The surface that this binder covered was a mostly hydrophobic patch of helix, bordered by a helix rich in polar and charged side chains and by several loops. It belonged to a bacterial transcriptional regulator of the BlaI/MecI/CopY family, and the 68-residue minibinder lay against it with its second and third helices.

Target sequence: MDKNVPELSKSEYDILRILWKQGELTVREVHDSLKGTRKWAYSTTKTMMDRMARKKYLERRPFHRIYLYKPLISKPQGIMKWVEFFADRVLEMDISSTVALFGKTDSLNSEEIEELIRLLETSGNNKDK

Starting binder: MSDEEKLKLIIELADEIIKELKESDMDPKRAENITGFAEFLVDLGEHNPEDRDMFIVMLEAMLKVVKQ

Computed backbone of the complex, before any changes:
């Protein structure tokens, strides 16, 4: 796998943001929330969400004759997928210094910052976790 | 800062980063990665107003690196 691009795409982030805010939704509900920001056909949204379910970013479950989707990764987990690329290939800084930058922003609350720190402690090289 | 002002800053920071890269001796692969990530953050900032502060912090760190 070539690590010259962030693991979590812009489009995947947009979909996760909707689900983190609104909870478990259908493809139609996510698609309708994306109108005005992404100019996608419905079929594009469906394809993306089914692909994200295969990647285990979302859980897809049957409900009557439709599917419902919920996020399997948290906002800090999603951001951490950017952080390796950002630290290594963009800033050329150690990951812990890079994570500290997120403590300077209102976009993450204190619990989310704590989760980023925990994810850093368990990332990549520490395989007891 | 208003949401609109934050987006303008995101775009200005990305533009400045790209301008500084053209004048730098930076490794071409790293410069490509920085350019791509700056564009990545602009798109995210356009579509995610509530995260613009985070993208600004990231872009400021990138600009600092490029200006060394």
């Amino acid at each position: 796998m070539d690590k010259n691009v962030p693991e979590l795409s812009k489009s995947e982030y947009d979909i996760l943001r909707i689900l983190w805010k609104q909870g478990e939704l259908t493809v139609r509900e996510v698609h309708d929330s994306l109108k005005g920001t992404r100019k996608w056909a419905y079929s594009t949204t469906k394809t993306m969400m089914d692909r994200m379910a295969r990647k285990k970013y979302l859980e897809r479950r049957p409900f009557h004759r439709i599917y419902l989707y919920k996020p399997l990764i948290s906002k800090p987990q999603g951001i951490m997928k950017w952080v390796e690329f950002f630290a290594d290939r963009v800033l050329e800084m150690d990951i812990s210094s890079t994570v500290a930058l997120f403590g300077k922003t209102d976009s993450l609350n204190s619990e989310e910052i704590e989760e980023l720190i925990r994810l850093l402690e368990t990332s990549g090289n520490n395989k007891d976790k | 800062m208003s949401d609109e002002e934050k987006l303008k800053l995101i775009i200005e920071l990305a533009d400045e980063i790209i301008k500084e890269l053209k004048e730098s001796d930076m490794d071409p692969k790293r410069a490509e990665n920085i350019t791509g990530f700056a564009e990545f953050l602009v798109d995210l900032g356009e579509h995610n107003p509530e995260d613009r502060d985070m993208f600004i912090v990231m872009l400021e760190a990138m600009l600092k690196v490029v200006k060394q």

Nothing was measured in a lab: every structure and outcome here was a computational prediction. Each trial was compared with the baseline, meaning the best design up to that point.

## Trial 1: F55Y + V57T

In the binder's third helix, F55 rested on target W82 and V57 on target L101. Next to the baseline, the F55Y + V57T variant was predicted to bind worse and was dropped. T57 kept its partner, but Y55 left W82 and only grazed target Y13. Both changes put hydroxyls at hydrophobic contacts, probably a poor match.

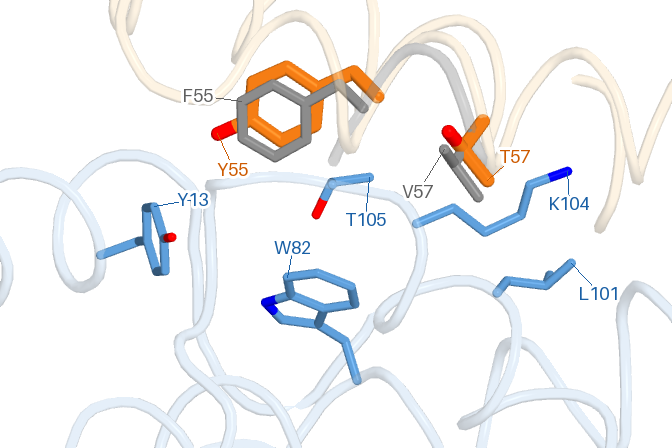
F55Y + V57T near target Y13, W82 and L101, with old side chains gray, new ones orange and target residues blue. Only one of the repeated predictions is pictured each time, with dashes for its possible hydrogen bonds; a bond that most other predictions lack is treated as absent in the text.

## Trial 2: R30H + V57I

R30, in helix 2, formed a salt bridge with target E92 and hydrogen-bonded to the backbone of target V90 and L91, while V57 touched target L101. The computed verdict on R30H + V57I was improved binding, so both were carried forward. H30 lay against V90 and E92, hydrogen-bonding to each, and I57 additionally reached target K104 and T105. Closer packing at either site may have helped.

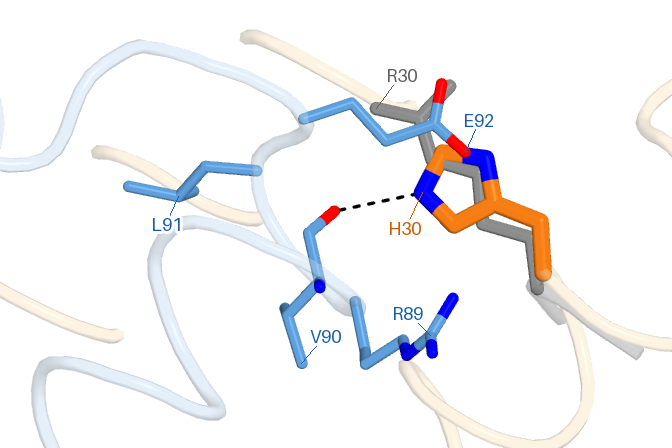
R30H beside target V90, L91 and E92.

## Trial 3: D51W + M62L

In helix 3, D51 hydrogen-bonded to target Y13 and paired with target K75, and M62 lay on target F86 and V90. With D51W + M62L, the binder was expected to bind far less tightly, and the baseline stood. The variant could not be placed reliably, so no contacts explained this. Replacing a small, paired charge with a bulky ring was a plausible cause.

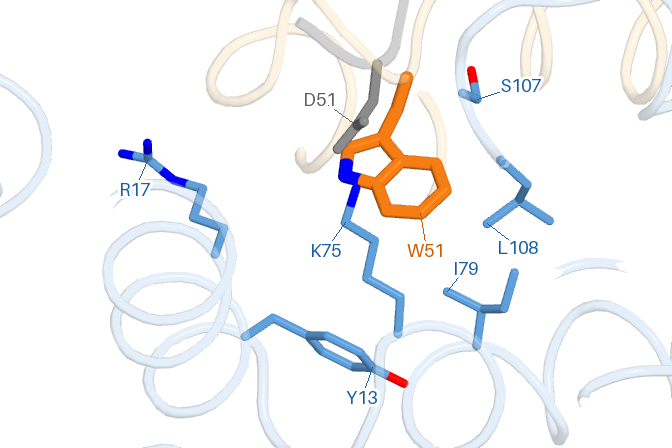
D51W with target Y13, R17 and K75.

## Trial 4: F40M + E50Y

F40, in helix 2, touched target P6, S9, K10 and W82. E50, in helix 3, paired with target K21 and made a backbone hydrogen bond to target S107. The F40M + E50Y variant was predicted to bind about as well as the baseline and was not kept. M40 retained only W82, and Y50 merely brushed the target. Binder F37 picked up W82, perhaps offsetting the losses.

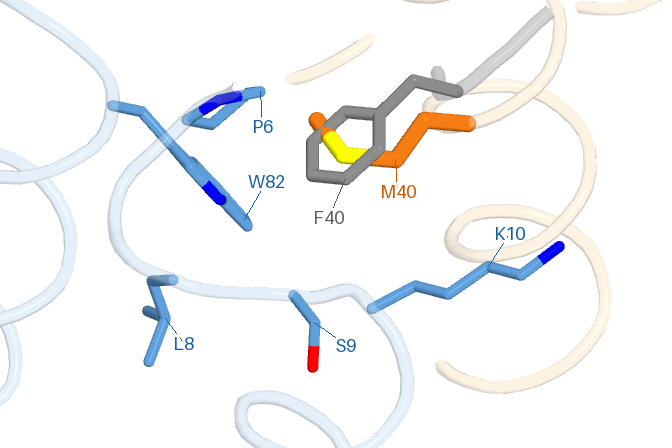
F40M among target P6, S9, K10 and W82.

## Trial 5: N33Y + D53H

N33, in helix 2, leaned on target F85 and R89, while D53, in helix 3, sat near the like charge of target D106. The modelled verdict on N33Y + D53H was improved binding, making this the baseline. Y33 kept both neighbours and added a hydrogen bond to target N4. H53 hydrogen-bonded to target T105 and D106. Tyrosine's longer reach, relief of charge repulsion, or both could have been responsible.

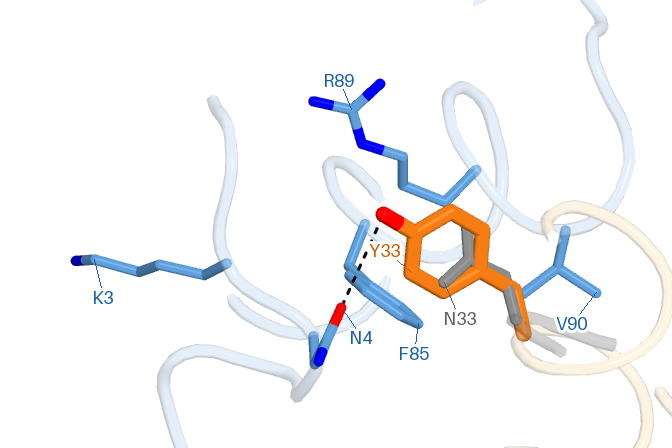
N33Y beside target N4, F85 and R89.

## Trial 6: Y33F + M58V

Y33 hydrogen-bonded to target N4 and touched target F85 and R89, while M58, in helix 3, met target F86 and F102. With Y33F + M58V, far weaker binding was expected, and neither was kept. No dependable pose emerged to explain why. Phenylalanine lacked the hydrogen-bonding hydroxyl, and the short, branched valine may have fallen short of the target's rings.

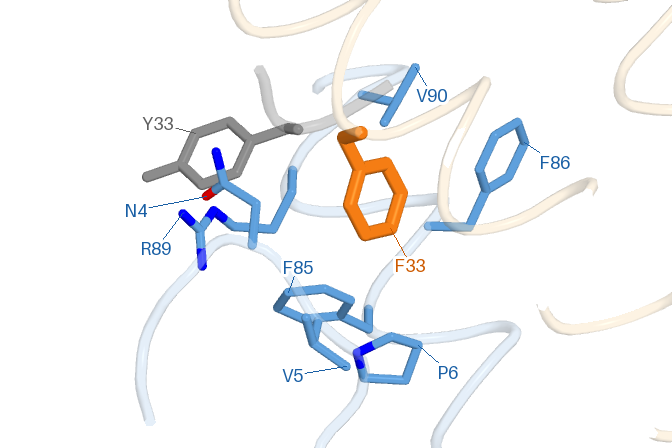
Y33F with target N4, F85 and R89.

## Trial 7: F40Y + M58W

F40 sat among target P6, S9, K10 and W82, and M58 against target F86 and F102. Compared with the baseline, F40Y + M58W was predicted to bind far worse and was discarded. Y40 added hydrogen bonds to target W82 and the L8 backbone, while W58 traded F86 for target W82, V83 and M93. Binder H30 and Y33 lost their bonds to target V90 and N4, respectively, suggesting that the extra bulk shifted the binder.

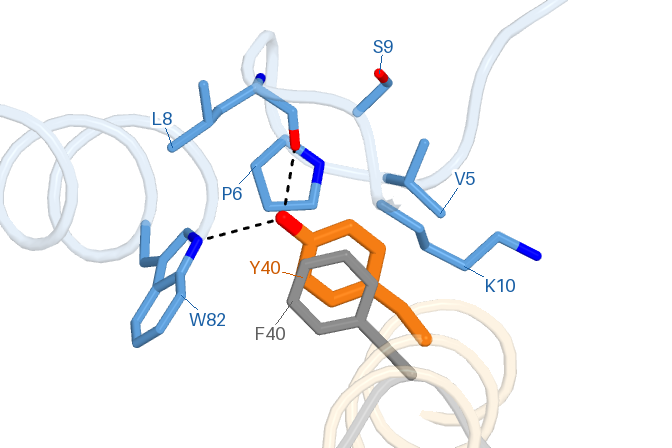
F40Y among target P6, L8, K10 and W82.

## Trial 8: H47D + H53D

H47, at the end of helix 2, touched target T37 and R38, bonding to the T37 backbone. H53 hydrogen-bonded to target T105 and D106. The predicted verdict on H47D + H53D was reduced binding, so both histidines stayed. D47 gained a salt bridge to target K10 but sat near target D14, D53 faced D106, and binder D43 lost its pairing with target R38. Repulsion between acids probably outweighed the gain.

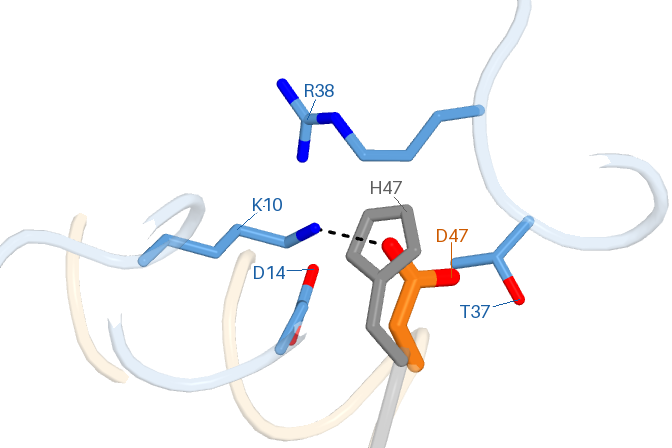
H47D near target K10, D14, T37 and R38.

## Trial 9: F37Y + F40A

On helix 2, F37 nestled against target P6, F85, F86 and V90, and F40 spanned target P6, S9, K10 and W82. With F37Y + F40A, the binder was expected to bind much less tightly, and the pair was rejected. Its placement was too uncertain to read contacts from. Burying a hydroxyl among nonpolar groups and leaving a cavity nearby could each have been costly.

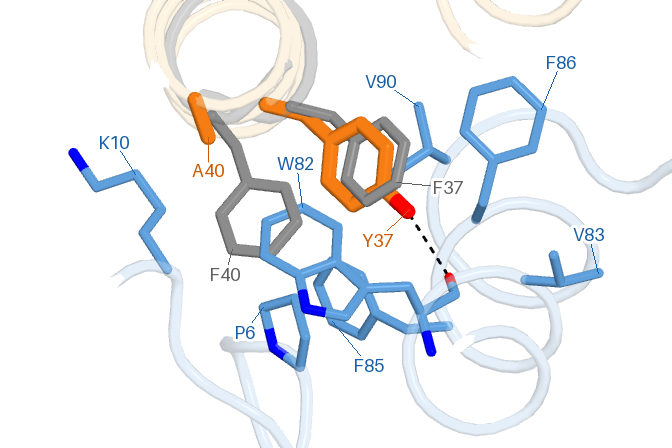
F37Y + F40A with target P6, W82, F85, F86 and V90.

## Trial 10: N48H + M62S

N48, in the loop between helices 2 and 3, touched target Y13 and R17 and hydrogen-bonded to target D14. M62 rested on target F86 and V90. Next to the baseline, N48H + M62S was predicted to bind better, and both were adopted. H48 kept those contacts and also packed against D14, whereas S62 hardly reached the target. Binder D51 gained a backbone hydrogen bond to target S107, and I57 reached target F102. Fuller loop packing or a resettling of helix 3 may have explained the gain.

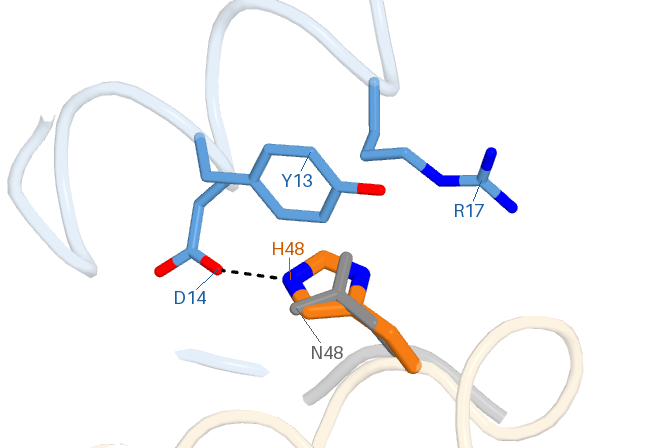
N48H beside target Y13, D14 and R17.

## Trial 11: R52N + M54H

In helix 3, R52 only skimmed target S107, whereas M54 lay against target I79, F102 and S107. The computed verdict on R52N + M54H was greatly reduced binding, leaving the baseline in place. N52 made no lasting contact. H54 kept I79 but left F102 and hydrogen-bonded to target E115 in a shifted pose. A polar ring probably suited this hydrophobic site poorly.

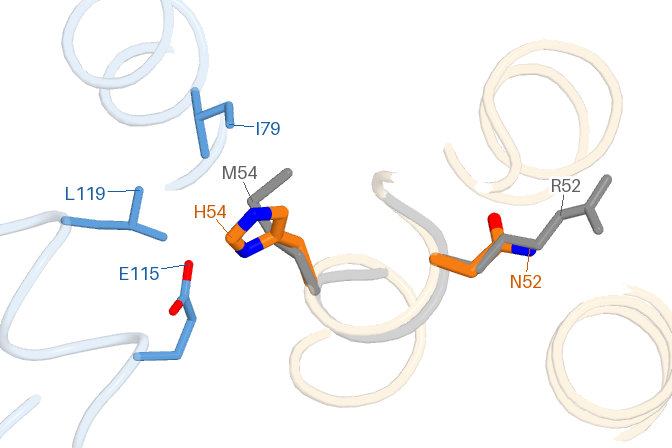
R52N + M54H with target I79, E115 and L119, the old binder overlaid on the new pose.

## Trial 12: H30R + A61L

H30 touched target V90 and E92, bonding to the V90 backbone, and A61, in helix 3, lightly met target F86, L91 and L101. With H30R + A61L, much weaker binding was expected, and neither was retained. R30 restored the E92 salt bridge and L61 pressed on F86, but binder E50 and D51 lost their backbone bonds to target S107. Leucine may have wedged helix 3 out of position.

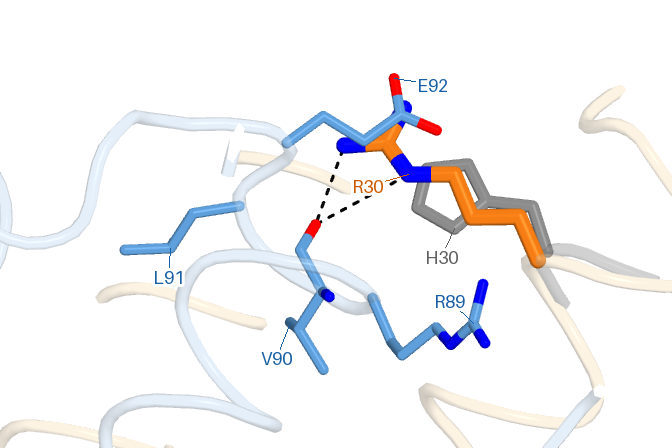
H30R near target R89, V90 and E92.

## Trial 13: H30R + H53D

H30 lay against target V90 and E92, and H53 hydrogen-bonded to target T105 and the D106 backbone. Against the baseline, H30R + H53D was predicted to bind worse and was set aside. R30 again paired with E92, but D53 gave up both partners and only grazed target S107, a likely source of the loss. The milder drop than in trial 12 suggested that A61L had contributed there, although H30R was never tried alone.

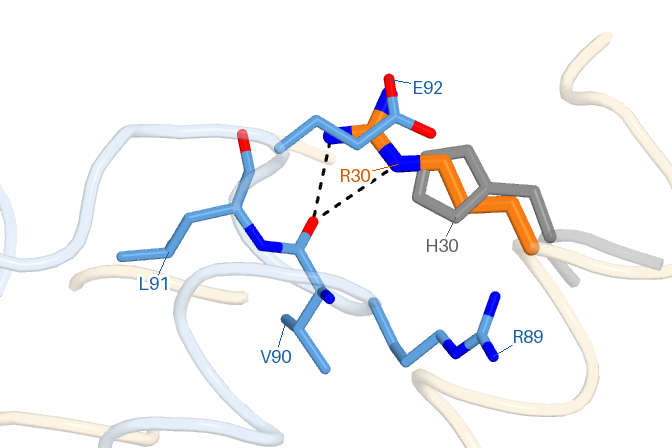
H30R alongside target V90, L91 and E92.

## Trial 14: L44A + E50L

L44, in helix 2, sat among target K10, Y13 and W82. E50 now paired with target R17 and still bonded to target S107. The modelled verdict on L44A + E50L was sharply reduced binding, so the baseline held. A44 had no stable contact, L50 touched only target K21, and binder Y33 and F37 lost target N4 and P6, respectively. Removing a hydrophobic support along with a salt bridge apparently unsettled distant parts of the interface.

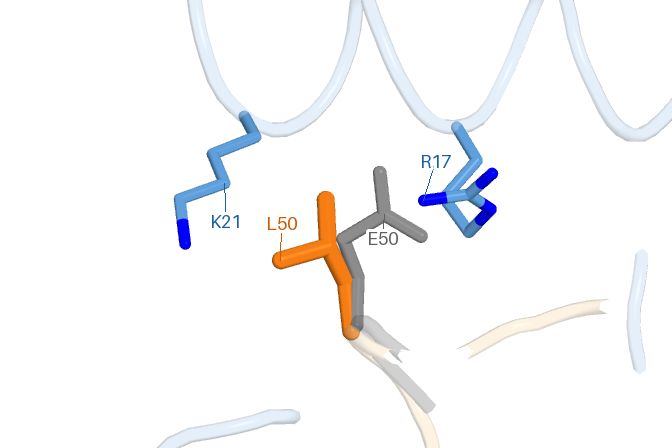
E50L with target R17 and K21, the old binder superimposed on the new pose.

## Trial 15: I34W + H48I

I34, in helix 2, touched target V90, and H48 lay across target Y13, D14 and R17, hydrogen-bonding to D14. With I34W + H48I, the binder was expected to bind far less tightly, and both were dropped. There was no trustworthy pose to interpret. Tryptophan may have been too large, and isoleucine's side chain could not hydrogen-bond to D14.

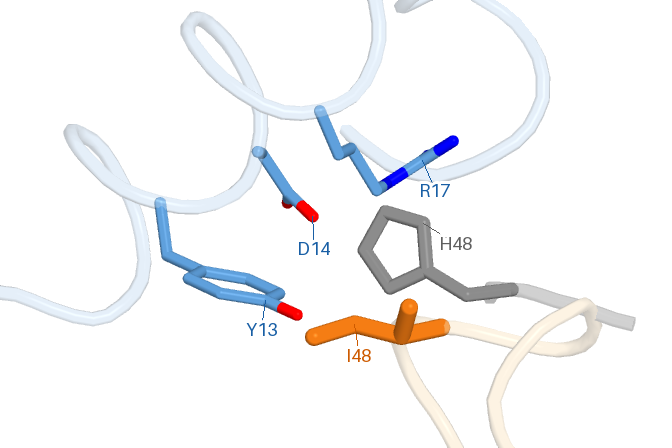
H48I with target Y13, D14 and R17.

## Trial 16: R52I + A61F

R52 made glancing contact with target S107, as did A61 with target F86, L91 and L101. Relative to the baseline, R52I + A61F was predicted to bind far worse and was not adopted. I52 found no steady partner, and F61 lay on target L101 and T105. Binder K6, in helix 1, lost its salt bridge to target D106, and L44 lost target Y13. As with leucine, bulk at position 61 may have displaced the binder.

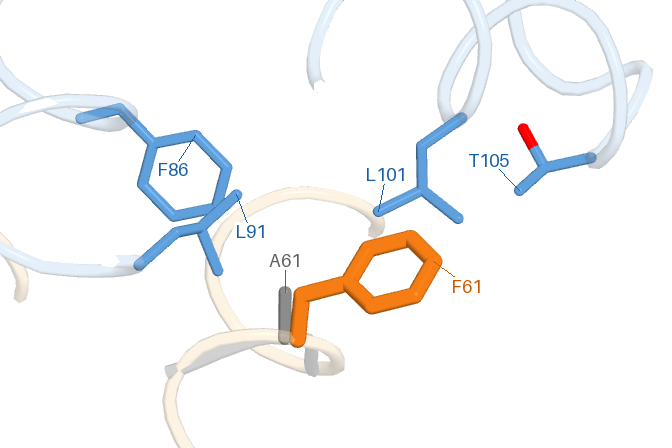
A61F among target F86, L91, L101 and T105.

## The best design and what the predictions favored

The best design came from trial 10 and carried R30H + N33Y + N48H + D53H + V57I + M62S. It had a confidently modelled interface and was predicted to bind far better than the starting binder.

Final binder: MSDEEKLKLIIELADEIIKELKESDMDPKHAEYITGFAEFLVDLGEHHPEDRHMFIIMLEASLKVVKQ

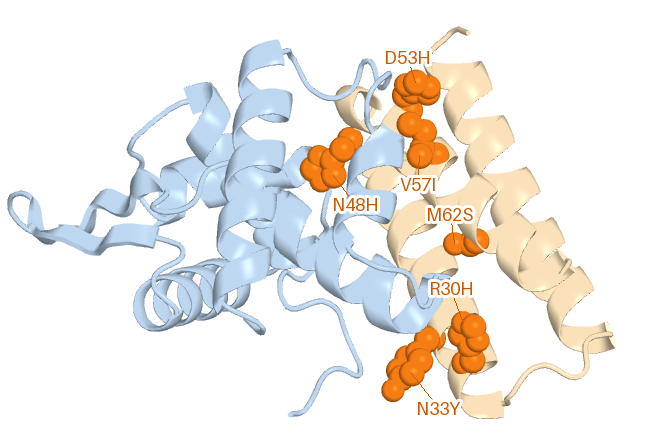
The whole final complex, with the target pale blue, the binder pale orange and side chains that differ from the start as orange spheres.

Because changes came in pairs, preferences at single positions remained inferences. The predictions favored a hydrophobic binder core of I34, F37, F40, L44, M54, F55, I57 and M58, covering target I79, W82, F85, F86, V90, L101 and F102. Methionine appeared tolerable at binder position 40, position 62 did not need a large side chain, and position 61 fared best as alanine.

Around that core, they favored rings able both to pack and to hydrogen-bond: binder H30 at target V90, Y33 at target N4, H47 at target T37, H48 at target D14, and H53 at target T105 and D106. They also favored keeping the binder's acidic D51 beside target Y13, R17 and K75.

They disfavored variants that put acids near target D14 or D106, made core side chains polar or much smaller, or added bulk at binder positions 34, 51, 58 or 61. Several of these gained contacts locally while losing others across the interface, so a new contact alone was a poor guide to predicted binding.